Mutating a nanobody against a nitrite reductase subunit

The target is the small subunit of assimilatory nitrite reductase (NAD(P)H) from Pseudomonadota: MSNLATDYPAETTPAHHEDWLPIGHLDDIPRQGARVVARPEGDDIAIFRTADDALFAIGNRCPHQGGPLDQGLVHGHRVTCPLHGWRIQLEQGEAVAPDQGCVPRFPIRRDDRGNLYVRLTPVDAVKDAPET

The starting nanobody, numbered sequentially along its chain: QVQLQESGGGLVQAGGSLRLSCVASGRDFASQSIVWFRQAPGKERKFVAAIHRGRTNYAESVKGRFTISRDNAKNTVHLQMNSLKPEDTAVYYCHSFHLRSSDKYWGKGTQVTVSS

Every structure and every change in binding here comes from computation, not measurement.

Round 1. Carrying S33L+H52L+H95M, the nanobody is probably a weaker binder than its parent, the starting design. In the parent, H52 of CDR2 rests on the target's P22 and G24. S33 in CDR1 only grazes the target's P22 and I23, and H95 in CDR3 its A38. The variant has no reliable pose, so we cannot read its contacts or blame any one mutation, and we keep the parent.

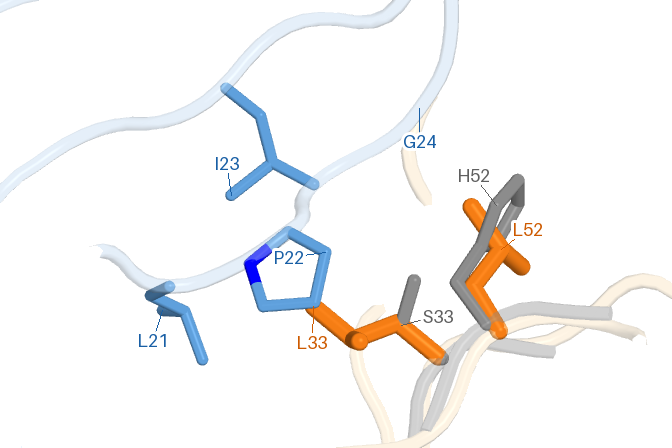
H52L and S33L near the target's L21 to G24, with the variant laid onto the parent's pose, old side chains gray, new ones orange and target residues blue. Here and below, any dashes link polar atoms that lie close in one sampled model; only those that persist from model to model count as bonds in the text.

Round 2. Variant R100A, set against the target, gives a predicted gain in affinity. In CDR3, R100 forms a salt bridge with the target's helical D28. Alanine gives that up, yet still touches D28 and keeps the backbone hydrogen bond to the target's R35. The contacts alone don't explain the gain; perhaps the bridge barely repays the cost of immobilizing a long, charged side chain. This variant becomes the parent.

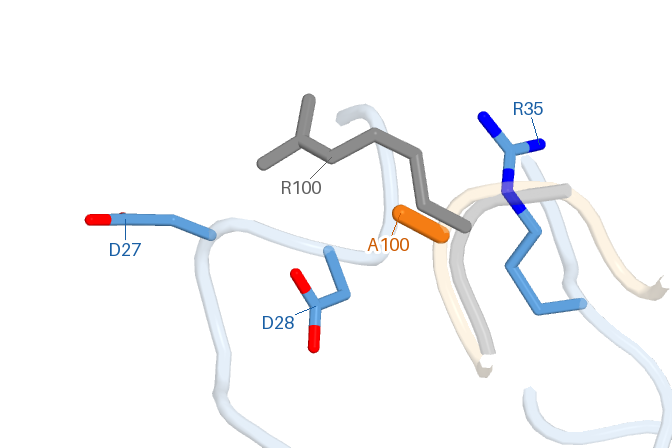
R100A beside the target's D27, D28 and R35.

Round 3. Our note on S102N+K104Q reads: probably a neutral change. Both sit in CDR3. Like the serine, N102 hydrogen-bonds to the backbone of the target's V36, and it adds contact with the target's R35. Q104 trades the lysine's contact with the target's A38 and salt bridge to its D44 for another bond to the V36 backbone. Gains and losses may cancel, and the parent stays.

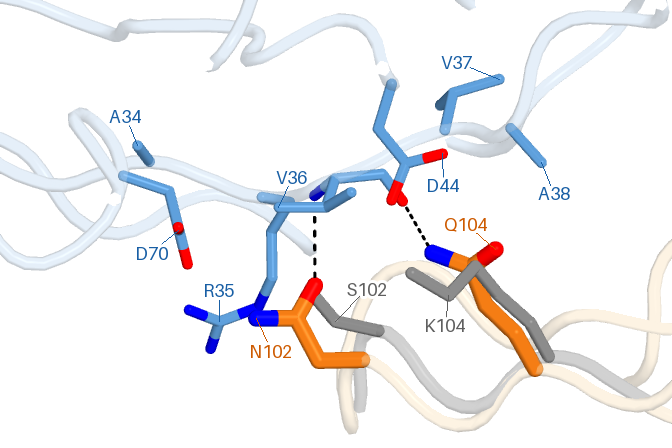
K104Q and S102N with the target's A34 to A38, D44 and D70.

Round 4. Variant R55Y behaves in the prediction as a compromised binder. In CDR2, R55 lies against the target's N115 and hydrogen-bonds to its Y117. The tyrosine only brushes the target's P22 and Y117, and a new bond from the binder's S33 to the P22 backbone doesn't compensate. A large, rigid ring apparently settles poorly against this strand, so we leave it behind.

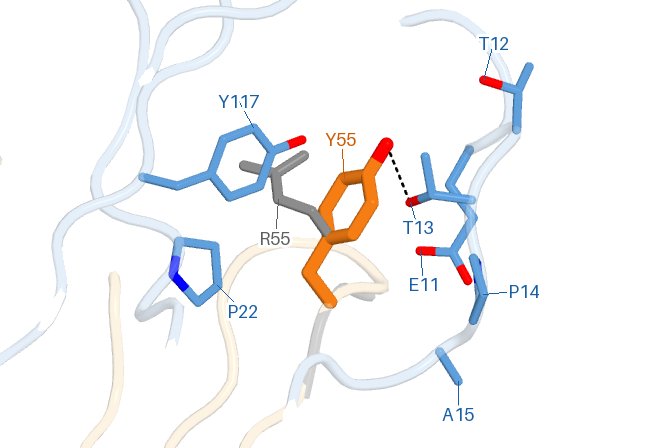
R55Y near the target's P22, Y117 and E11 to A15, with the old binder laid onto the new pose.

Round 5. With R55P+N57G+K104Q, we probably have a stronger binder than the parent. Proline loses the hydrogen bond to the target's Y117 but nestles against both N115 and Y117. Nearby in CDR2, G57 gives up the asparagine's bond to the target's W20 backbone, while Q104 keeps contact with the target's A38 without the salt bridge. The binder's F47 now touches the target's D19, and its E60 gains a backbone hydrogen bond there. CDR2 may be seating better, but we cannot divide the credit, and all three mutations go forward.

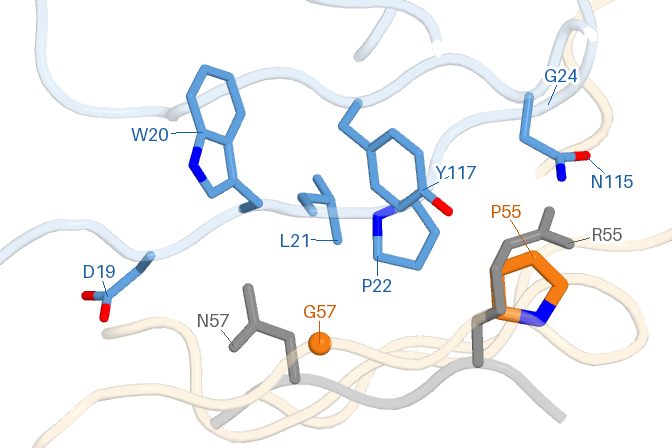
R55P and N57G with the target's D19 to P22, G24, N115 and Y117.

Round 6. For L99S, the calculation returns a large loss in affinity. L99 in CDR3 nests among the target's I23, G24, D28, I29 and R35, and makes a backbone hydrogen bond to R35. With serine, no trustworthy pose emerges. A small polar side chain presumably cannot fill that partly hydrophobic hollow, and we keep the leucine.

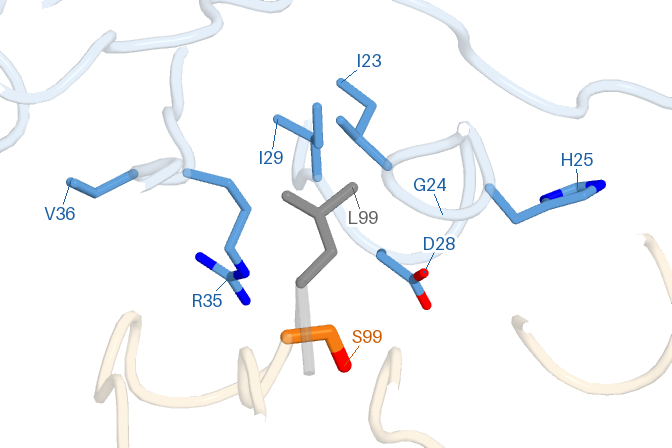
L99S among the target's I23 to H25, D28, I29, R35 and V36.

Round 7. S33A+H52Y goes down as probably neutral. Alanine lacks the hydroxyl with which S33 bonds to the target's I23 backbone, while Y52 covers the target's P22 and G24 just as histidine does. The bond from the binder's E60 to the target's D19 also disappears. Either both mutations matter little or one offsets the other, and neither is kept.

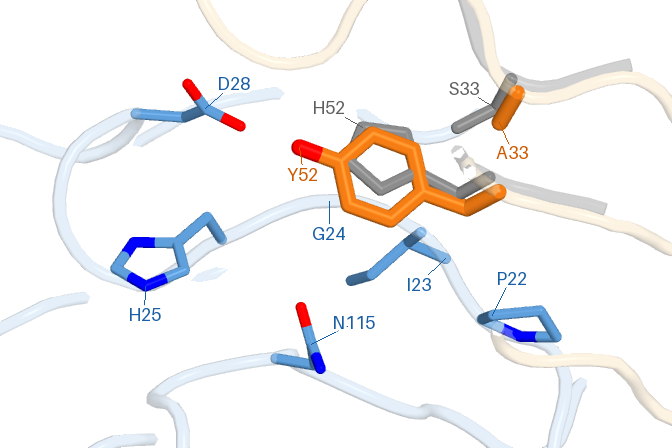
H52Y and S33A with the target's P22 to H25, D28 and N115.

Round 8. Variant A50E+L99I is modelled as a severely compromised binder. In the parent, A50 of CDR2 sits against the target's P22, and L99 fills its hollow. The variant cannot be placed with confidence. Glutamate may force bulk and charge against the proline, and isoleucine, branching nearer the backbone, may fit differently from leucine. Either could be responsible, and we discard both.

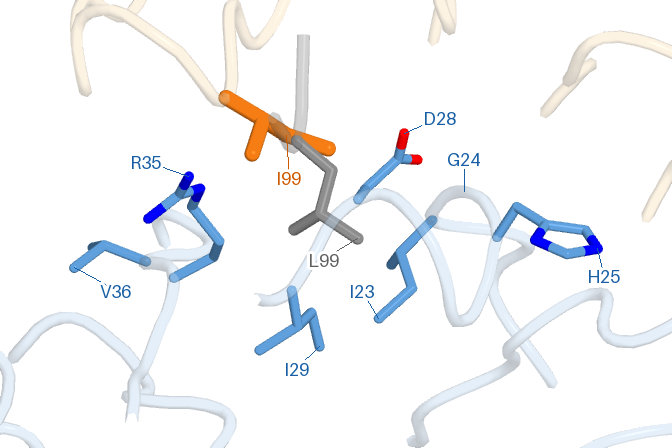
L99I among the target's I23 to H25, D28, I29, R35 and V36, with the variant laid onto the parent's pose.

Round 9. Carrying I51M+L99G, the nanobody probably binds far more weakly than the parent. I51 in CDR2 hardly reaches the target's P22, whereas glycine at 99 removes the whole side chain lying between the target's I23 and R35. We get no dependable pose. Given round 6, the missing leucine is the likelier cause, though it isn't isolated here. The parent stands.

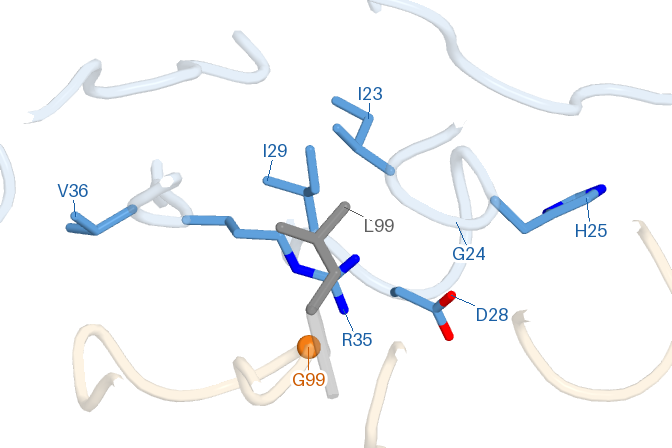
L99G with the target's I23 to H25, D28, I29, R35 and V36.

Round 10. Variant Y58L+L99K+A100K, assessed against the target, shows a large predicted loss in affinity. Y58 in CDR2 only skims the target's D19 and W20, but L99 and A100 both contact its D28 and bond to its R35. Lysines might seem to suit the acidic D28, yet they would also bring positive charge close to R35 and displace a hydrophobic anchor. With three mutations and no credible pose, that remains a guess, and none goes forward.

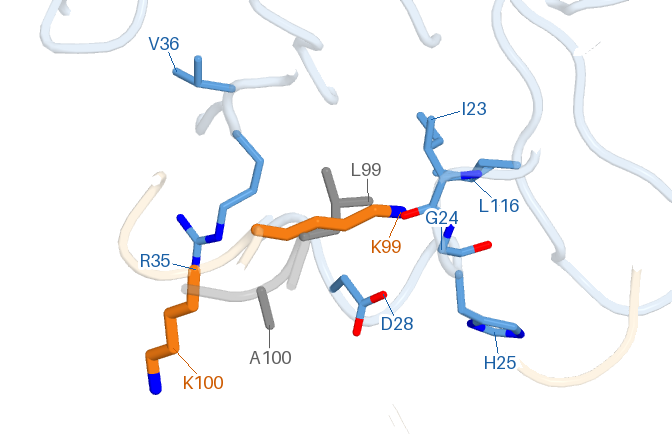
L99K and A100K near the target's I23 to H25, D28, R35 and V36, with the variant laid onto the parent's pose.

Round 11. The entry for H52Y+F97I reads: probably a much better binder. Y52 keeps the contacts with the target's P22 and G24 and extends to its H25. In CDR3, F97 leans on the target's I23, whereas I97 meets its V37. The binder's S33 now touches I23 and bonds to the P22 backbone, and its S102 closes against the target's V36. The smaller residue at 97 may let both loops settle onto the strands. H52Y brings no net gain alongside S33A in round 7, which hints at a role for F97I or the retained serine, without isolating either. The pair becomes our new parent.

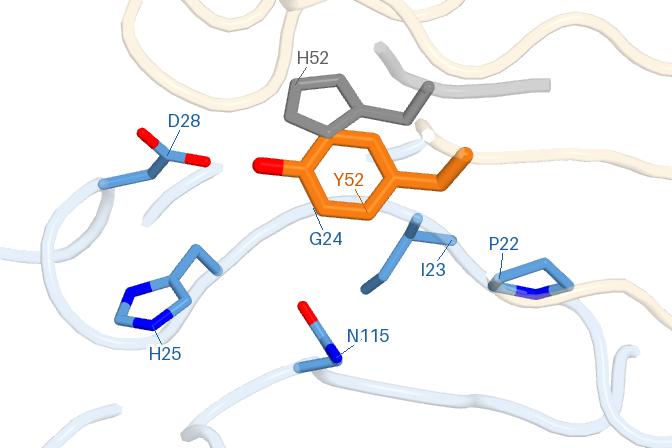
H52Y with the target's P22 to H25, D28 and N115.

Round 12. Variant P55A behaves computationally as the parent's equal. Alanine keeps the proline's contact with the target's Y117 and loses the one with its N115, which the binder's Y52 picks up. So the proline ring seems dispensable, and a compact side chain may be enough. With nothing gained, P55 stays.

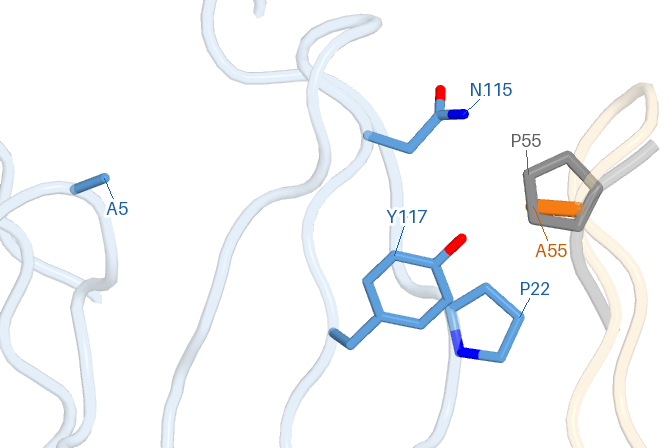
P55A beside the target's A5, P22, N115 and Y117.

Round 13. With A50K, the nanobody is probably a far weaker binder than the parent. The methyl group of A50 fits against the target's L21 and P22, and with lysine no convincing pose is found. This nonpolar spot likely has neither room for a long chain nor a partner for its charge. We keep alanine.

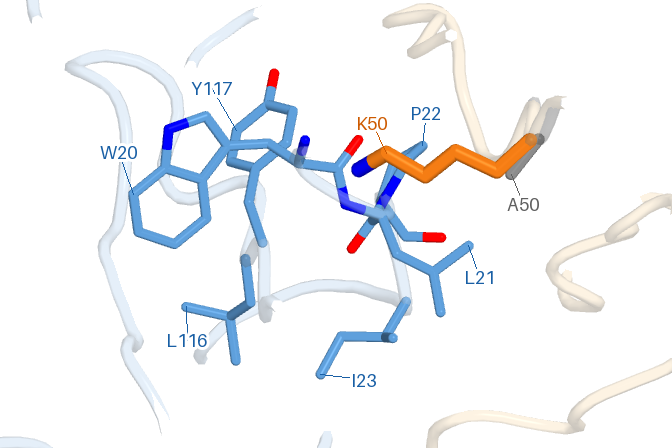
A50K near the target's W20 to I23, L116 and Y117, with the variant laid onto the parent's pose.

Round 14. For A50N, the computed result is a large loss in affinity. Asparagine still touches the target's L21 and P22, but its neighbours suffer: the binder's Y52 loses the target's H25, and its P55 loses both N115 and Y117. Even modest polar bulk seems to pry CDR2 away, so alanine stays.

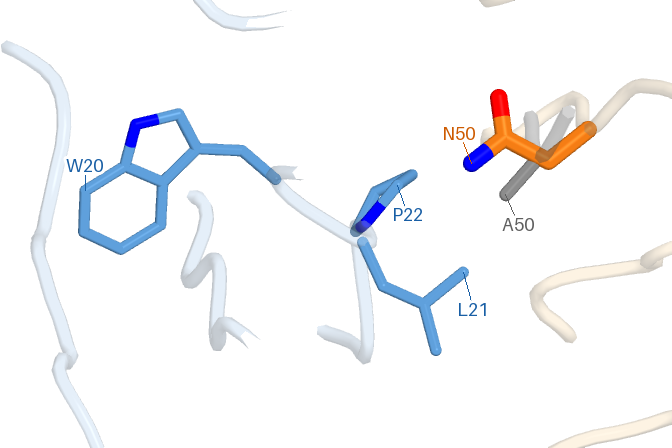
A50N against the target's W20, L21 and P22.

Round 15. We mark S33W as probably a much worse binder. S33 lies against the target's I23 and hydrogen-bonds to its P22 backbone. The tryptophan variant yields no reliable pose. Since alanine is tolerated alongside H52Y in round 7, crowding is a likelier explanation than the missing hydroxyl. The parent is unchanged.

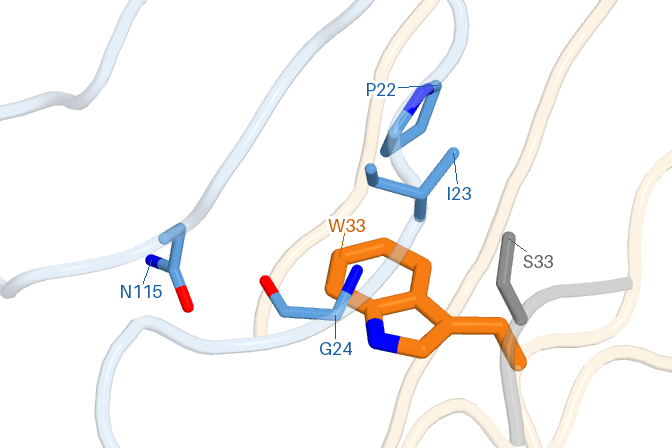
S33W with the target's P22, I23, G24 and N115.

Round 16. Variant Y58H+A100R+S102N is predicted to bind about as well as the parent. Position 58 stays at the fringe, moving from the target's D19 toward its H17 and E18. R100 restores the salt bridge to the target's D28, and N102 keeps the bond to its V36 backbone while shifting side-chain contact from V36 to R35. Meanwhile the binder's F47 loses the target's D19, and its I97 loses V37. As in round 2, having the salt bridge brings no evident net benefit, and we stay with the parent.

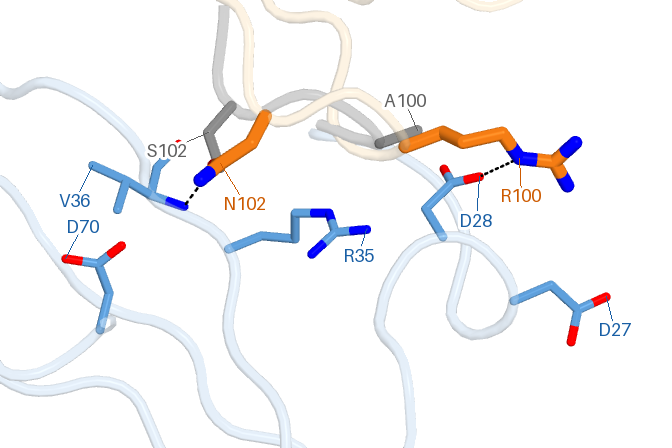
S102N and A100R with the target's D27, D28, R35, V36 and D70.

Round 17. Carrying I97T, the nanobody is probably a much weaker binder than the parent. Isoleucine presses on the target's V37, while threonine scarcely reaches its V36. Both side chains branch at the same carbon, but threonine is shorter and polar, which suggests that this site needs hydrophobic reach. I97 is retained.

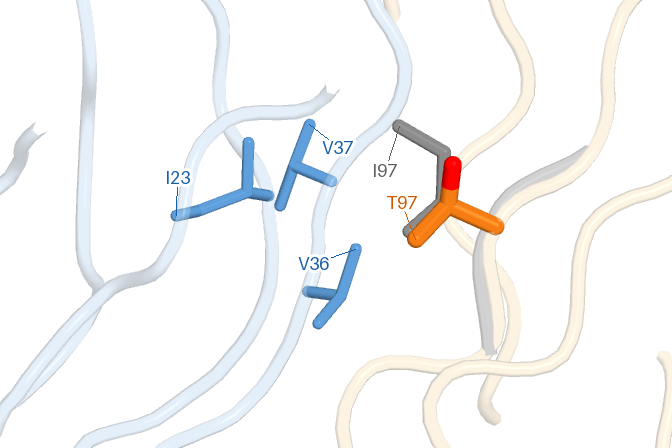
I97T near the target's I23, V36 and V37.

Round 18. Variant S33N+A50K+P55H, evaluated against the target, gives a large predicted loss in affinity. It enlarges three compact residues: S33 by the target's P22 and I23, A50 on its L21 and P22, and P55 on its N115 and Y117. No pose can be trusted. A50K does comparable damage alone in round 13, so we learn little about the other two mutations, and keep none.

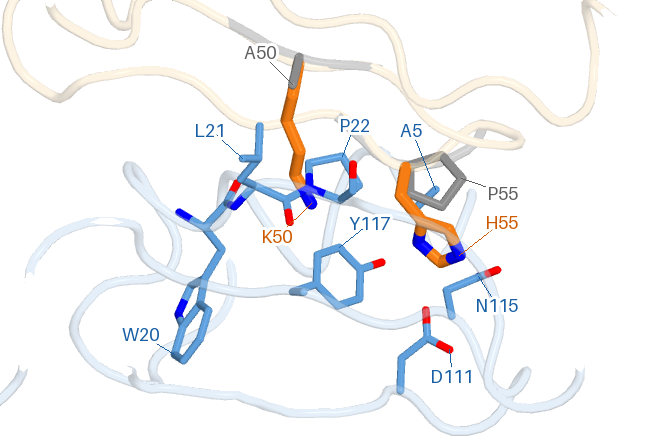
P55H and A50K near the target's W20 to P22, N115 and Y117, with the variant laid onto the parent's pose.

The best design overall is the round 11 variant, H52Y+R55P+N57G+F97I+R100A+K104Q, which has a confidently modelled interface and is predicted to bind far better than the start: QVQLQESGGGLVQAGGSLRLSCVASGRDFASQSIVWFRQAPGKERKFVAAIYRGPTGYAESVKGRFTISRDNAKNTVHLQMNSLKPEDTAVYYCHSIHLASSDQYWGKGTQVTVSS

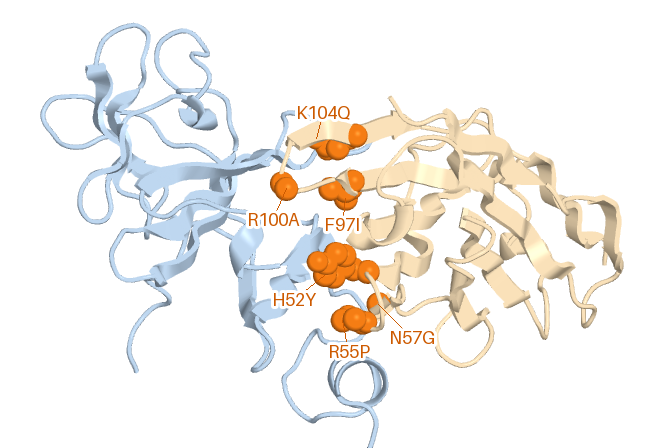
The whole final complex, with the target pale blue, the binder pale orange and side chains that differ from the start as orange spheres.

So what does this target want? The predictions favor a close, largely uncharged fit over two of its strands, L21 to H25 and R35 to V37. In the binder's CDR3, they favor leucine at 99 in the hollow by the target's I23, I29 and R35, and a hydrophobic residue such as isoleucine at 97 against its V37. Alanine suffices at 100, while S102 and Q104 hydrogen-bond to the target's backbone. In the binder's other loops, they favor small residues at 33 and 50, an aromatic ring at 52 over the target's P22 to H25, and proline or alanine at 55 by its Y117. The binder's V35, F37, R45, F47 and W106, never varied here, complete the contact around the target's L21 and P40.

The predictions argue against bulk at the binder's 33, larger polar or charged residues at 50, tyrosine at 55, threonine at 97 and giving up L99. They give little reason to chase salt bridges with the target's D28 or D44, and favor instead snug packing and hydrogen bonds to its backbone.